# Fitting a minibinder to a helix of a DeoR-type domain

A phenylalanine sits in the middle of this site, on a helix that also presents aliphatic and charged side chains. The target is an HTH deoR-type domain-containing protein from an unclassified Marinomonas, possibly just one domain of it.

Target sequence: MKQTDNGIKKRALIATNERRQKILFLVEIEGEVSSHQLSQRFKISEKAIVRDLTTLEEANLLRQTSDGARCRE

Starting design, an 86-residue minibinder: SEEEEAEEEAERVLDVLLDLLDAYERVLPLLPREERIEFHRALVRFAREYLRVIRNGDDPAEARRLERRIERILPMMRRRAEAAAQ

The predicted pose of the binder on its target:
């Protein structure tokens, strides 16, 4: 039970990192993306997407906009 | 419509590009930092060009040629990633 819960949490952390890398990649190739588009693509809430965008912006990897994110440069 | 078809094709291309990114992410930690940076830049340039060609619709032969390149590369990268995991 405890070991299974830890394994699930590790997989969730790995999946979140992979999702953030994909979000950054999409921003880089499209120039700008909306949280709604990302929410639909990854099948998660817009709140979860905004959390990812905030993390990426804090790392100076993108800029958040009012409805999504854009490439820094 | 042609515009609608181009956007549907662009969505399929985005899915393929994300699969390619997944394959490379398994290999990237095994590469020197400089090679990781160079690969990432090359992939972004390729992705932008591919999407531009698909969305413009002016050169279907070029779009098909880029698609065939992905079809050759993706299985090779998956095999390299599997071998690196061993």

All structures and effects on binding described here come from computational prediction, with nothing measured at the bench.

The binder's first two helices cover that phenylalanine, F25, and the target's nearby L26 and I29 with mostly aliphatic side chains. Salt bridges to the target's K22, E30 and R41 line the rim. Each candidate carries one or more changes to the working design, the best so far, and is compared with it. Changes always refer to the binder.

## 1. L21V, E25Q, L51Q, R55V

Predicted binding with L21V, E25Q, L51Q and R55V worsens. Binder L21 lies against target K22 and F25, L51 meets I29, R55 pairs with E30, and E25 only grazes Q21. The candidate has no reliable placement, so lost hydrophobic cover and the missing salt bridge are both merely suspects.

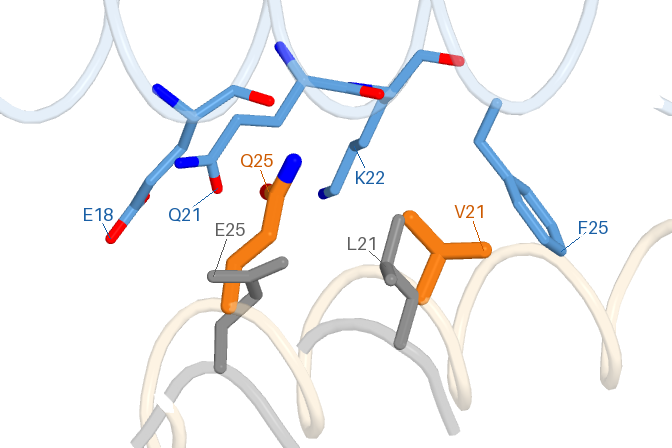
L21V and E25Q on the earlier pose near target E18, Q21, K22 and F25, with old side chains gray, new ones orange and target residues blue. Each close-up shows one of several predicted models, with close polar atoms joined by dashes; the text follows the consensus of the predictions, so the two can differ.

## 2. L21P, E25R

The binder with L21P and E25R is predicted to underperform the working design. It docks differently, and neither new residue keeps a steady hold on the target. Position 21 thus gives up target K22 and F25, though either change could be behind the move.

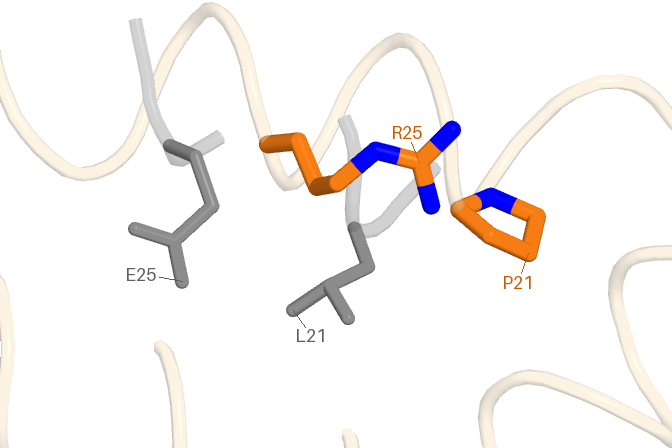
L21P and E25R, with the old binder laid onto the new pose and no target residue close enough to draw.

## 3. D15A, L17A, E25D, L51V

The short version for D15A, L17A, E25D and L51V: likely worse binding. Together they remove a salt bridge to target R41, trim the leucines touching F25 and I29, and shorten the glutamate near Q21. No convincing pose emerges, perhaps because several modest losses add up.

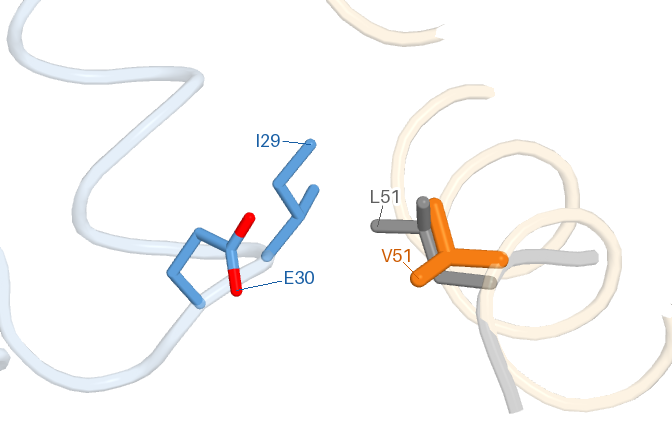
L51V on the earlier pose, beside target I29 and E30.

## 4. L17V, E25M, L43V, R55F

With L17V, E25M, L43V and R55F, predicted binding falls sharply. Binder L17 and L43 flank target F25, and valine has less reach. Phenylalanine cannot replace the charge pairing of R55 with target E30, and methionine removes an acid near Q21. Without a dependable pose, I cannot separate these effects.

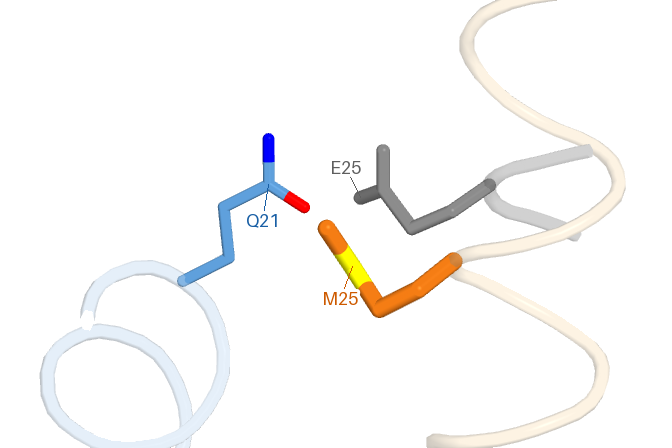
E25M on the earlier pose, beside target Q21.

## 5. E11R, D22N

The candidate with E11R and D22N is expected to bind less well than the working design. Binder E11 pairs with target R41, and D22 with K22. One charge is reversed and the other neutralized, and the docking becomes uncertain. Facing one arginine with another is a plausible cause.

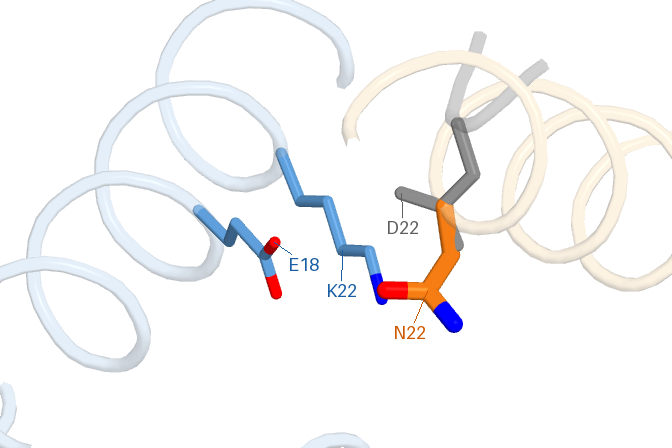
D22N near target E18 and K22.

## 6. R48F

For R48F alone, the forecast is much worse binding. On helix 2, the binder's R48 donates a hydrogen bond to the backbone of target E28 while resting against I29. Phenylalanine is rigid and has no side-chain donor, which probably explains why the candidate finds no settled pose.

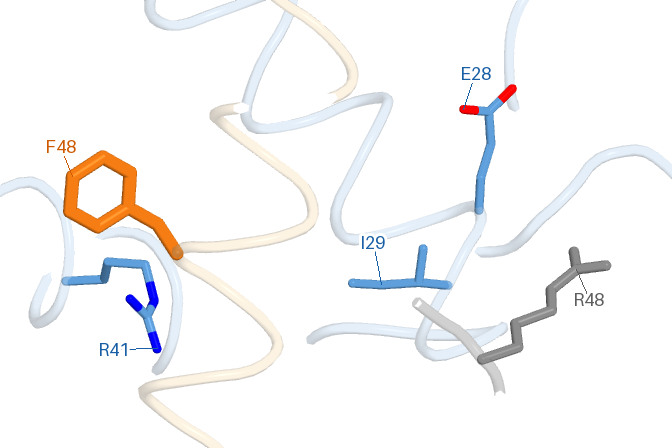
R48F on the earlier pose, with target E28, I29 and R41.

## 7. E11R, L21M, R48A, L51Y

Modelled binding with E11R, L21M, R48A and L51Y worsens greatly. The candidate reverses the charge facing target R41, alters the side chains against F25 and I29, and again removes the donor to the E28 backbone. It cannot be placed reliably. That fits a need for R48, without isolating it.

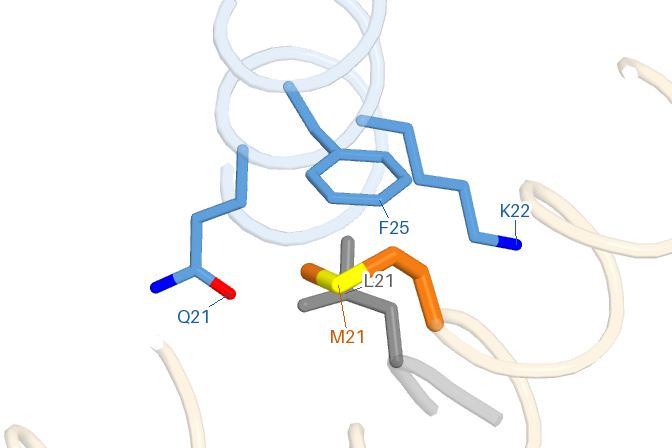
L21M on the earlier pose, beside target Q21, K22 and F25.

## 8. L18F, L21V, L43I, R55G

The binder with L18F, L21V, L43I and R55G is predicted to fall far short of the working design. Binder L18 nestles among target K22, F25, L26 and R41, where a ring may not fit. The other changes reshape the cover over F25 and remove the partner of E30. No trustworthy pose remains to single out a cause.

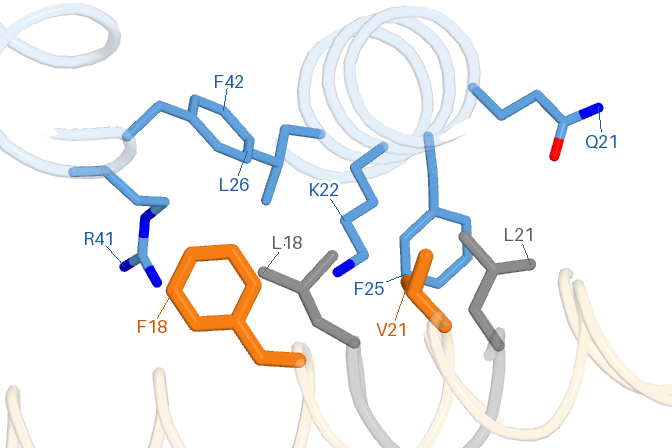
L18F and L21V on the earlier pose, with target Q21, K22, F25, L26, R41 and F42.

## 9. L14I, R69K

In brief, L14I with R69K likely means much worse binding. Binder L14 touches target I29, while R69, on helix 3, has no lasting target contact. Both changes are conservative, yet the docking becomes unreliable. The contacts do not explain so large a drop.

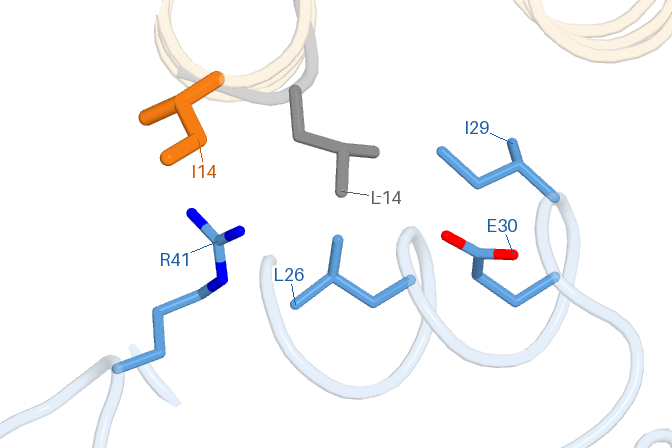
L14I on the earlier pose, with target L26, I29, E30 and R41.

## 10. E11Q, L21P, D22E, H40R

Predicted binding with E11Q, L21P, D22E and H40R improves, and this becomes the working design. Binder R40 turns the histidine's hydrogen bond with target E28 into a salt bridge and also leans on F25. Q11 hydrogen-bonds to R41 in place of a salt bridge, and E22 keeps the pairing with K22, though close to the like-charged E18.

Binder P21 rests against target F25, so proline can work here despite candidate 2. Elsewhere, binder L14 gains L26, D19 gains K22 and V44 gains I29, while L17 leaves F25 and L51 leaves I29. The new bridge is an appealing explanation, but no change is tested alone.

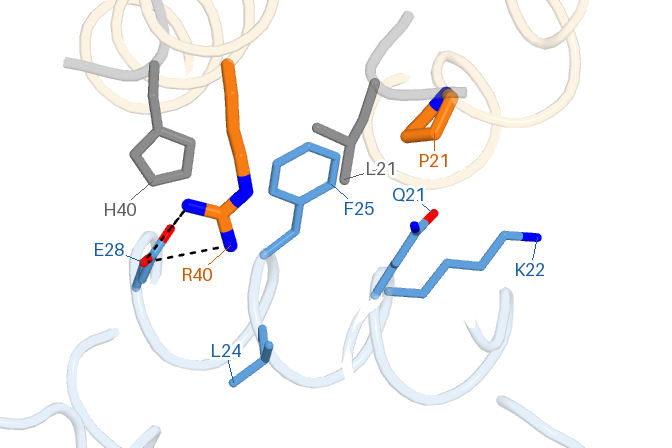
H40R and L21P, with target Q21, K22, L24, F25 and E28.

## 11. L18R, R40K, L43I, A47T

The candidate with L18R, R40K, L43I and A47T is expected to underperform the working design. The pose shifts: binder positions 18, 40 and 47 lose their steady contacts, and position 43 moves from target F25 to I29. I suspect R18, which puts positive charge into a hydrophobic niche between target K22 and R41.

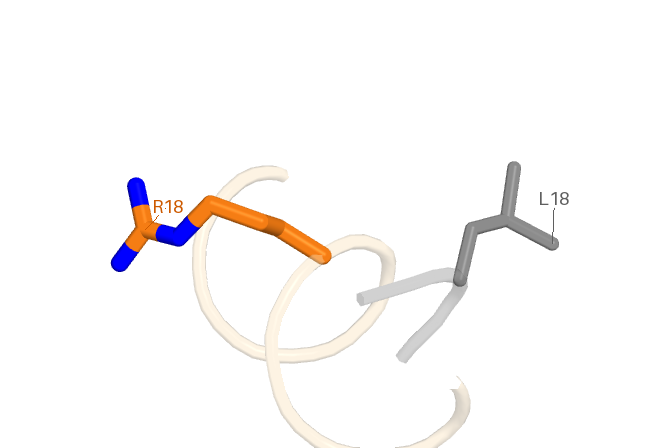
L18R, with the old binder laid onto the new pose and no target residue within drawing range.

## 12. L14I

The short version for L14I on its own: likely better binding, so it is kept. Isoleucine retains the leucine's current contacts with target L26 and E30 but releases I29, which binder L51 regains. Binder P21 picks up K22, while D19 and E22 lose their bridges to it, and E25 nears the like-charged E18.

The branched side chain may let the helices seat better. Candidate 9 fared differently with this change, but it had another background and also carried R69K.

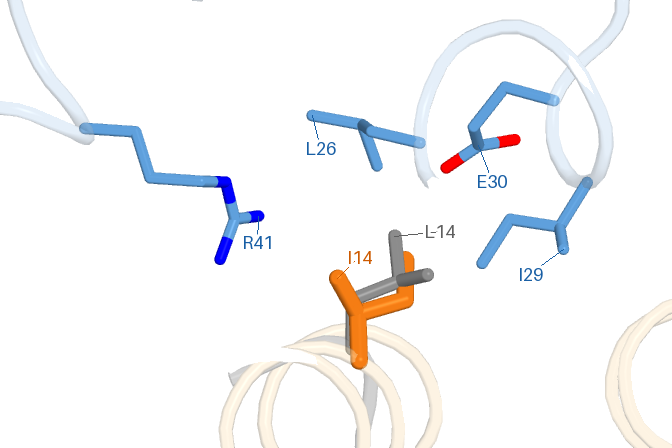
L14I, with target L26, I29, E30 and R41.

## 13. Q11R, D19N, E25N, V44A

With Q11R, D19N, E25N and V44A, predicted binding drops steeply, and no pose is dependable. Arginine again faces target R41, replacing a hydrogen-bond partner, and alanine shrinks the valine against F25. Either could hurt. The asparagines look less suspect, since binder D19 has no steady contact and E25 lies against the like-charged target E18.

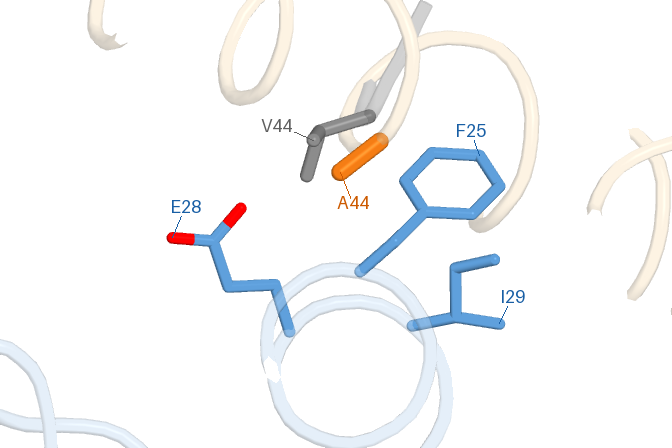
V44A, with target F25, E28 and I29.

## 14. A47S

The binder with A47S is predicted to outbind the working design and replaces it. Serine touches target I29 just as alanine does, and binder P21 registers contact with F25 again. No hydrogen bond to the target appears, so the benefit may come from a small adjustment in seating.

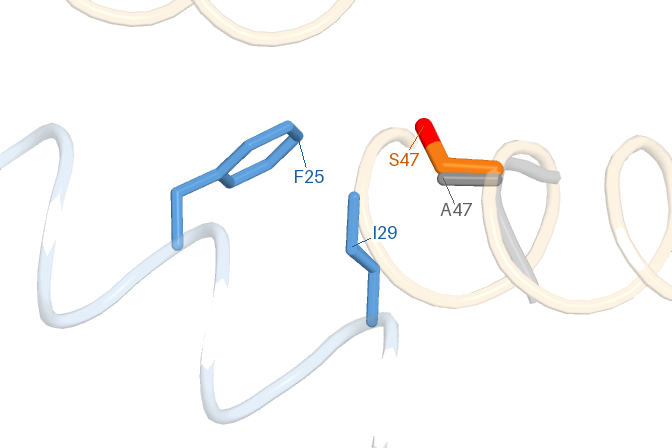
A47S near target F25 and I29, with the old binder laid onto the new pose.

## 15. V13A, L20I, E25R, F46Y

For V13A, L20I, E25R and F46Y, the forecast is better binding, and all four are carried forward. None of the new residues touches the target steadily, so contacts do not explain the gain. E25R might ease repulsion near target E18, although it was also part of the weaker candidate 2.

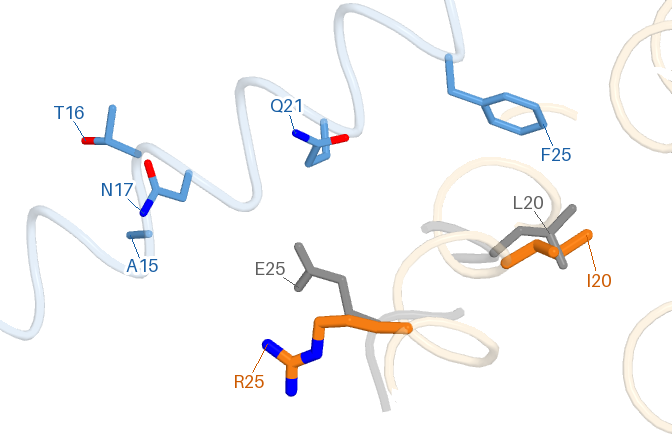
E25R and L20I, with target A15, T16, N17, Q21 and F25.

## 16. R80K

Modelled binding with R80K holds about level, and the working design keeps its arginine. Neither residue at this helix 3 position engages the target and the charge is preserved, so little effect makes sense.

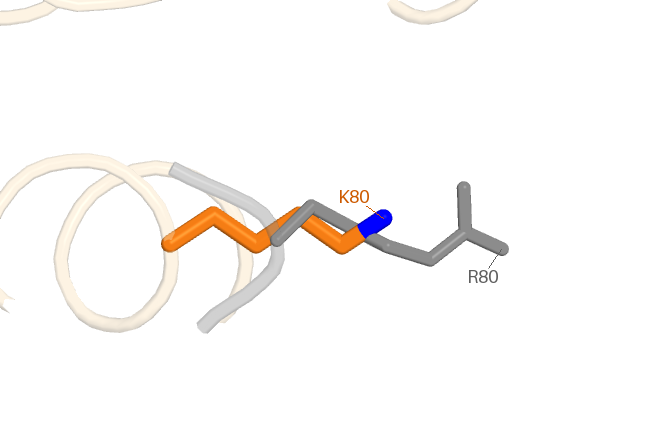
R80K, with no target residue near enough to show.

## 17. D15P, L28A

The candidate with D15P and L28A is predicted to outbind the working design, and both changes stay. Proline gives up the salt bridge with target R41 and only brushes it, while binder position 28 stays off the target. Binder I20 gains F25 and P21 gains Q21 and K22, as I14 leaves L26, D19 leaves K22 and L43 leaves F25. Proline may bend helix 1 into a better fit, but its effect is not separated from L28A.

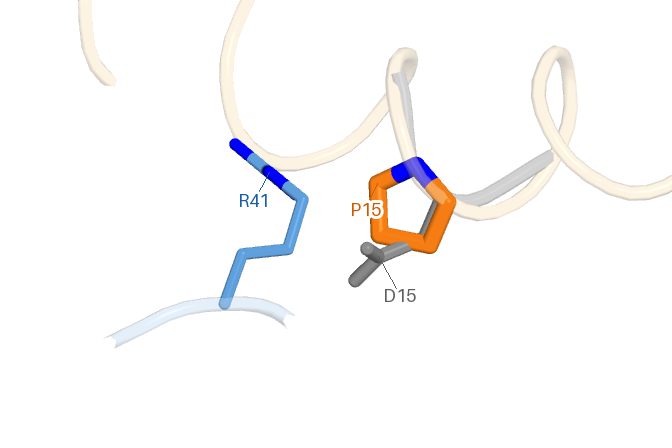
D15P beside target R41.

## What this target wants

Candidate 17 is the best overall, with a confidently modelled interface and far better predicted binding than the start.

Final design: SEEEEAEEEAQRAIPVLLDIPEAYRRVAPLLPREERIEFRRALVRYSREYLRVIRNGDDPAEARRLERRIERILPMMRRRAEAAAQ

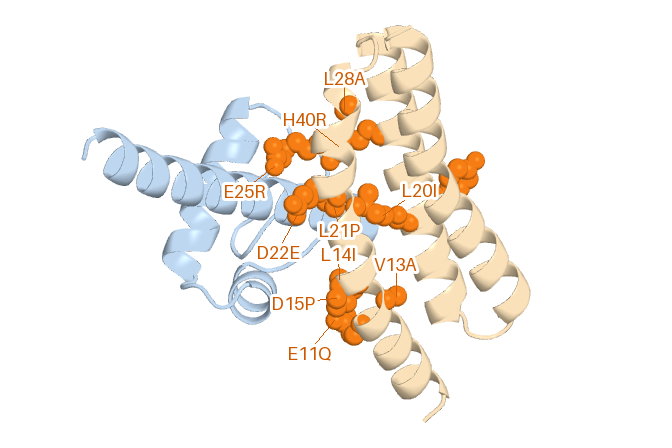
The final complex, with the target pale blue, the binder pale orange and side chains that differ from the start as orange spheres.

The predictions favor compact nonpolar cover along the target helix. Binder I20, P21 and V44 surround target F25, L18 lies against K22 and L26, and I14 meets R41. Target I29 is enclosed by binder L17, L51, R48 and the small S47.

Around that patch, they favor binder arginines reaching toward acidic residues: R40 to target E28, R55 to E30 and, in the final model, R25 to E18. Binder R48 has the most direct support, probably because it both touches I29 and hydrogen-bonds to the E28 backbone. Opposite target R41, a neutral donor and acceptor such as Q11 serves, without any salt bridge.

The predictions discourage replacing binder R48 with an aromatic. More tentatively, since these changes came in groups, they argue against arginine at 11, a ring or positive charge at 18, trimming V44, and removing the charge at 55. Context matters too: L14I, L21P and E25R each appear in both weaker and stronger candidates, so a change is best judged in the design that will carry it.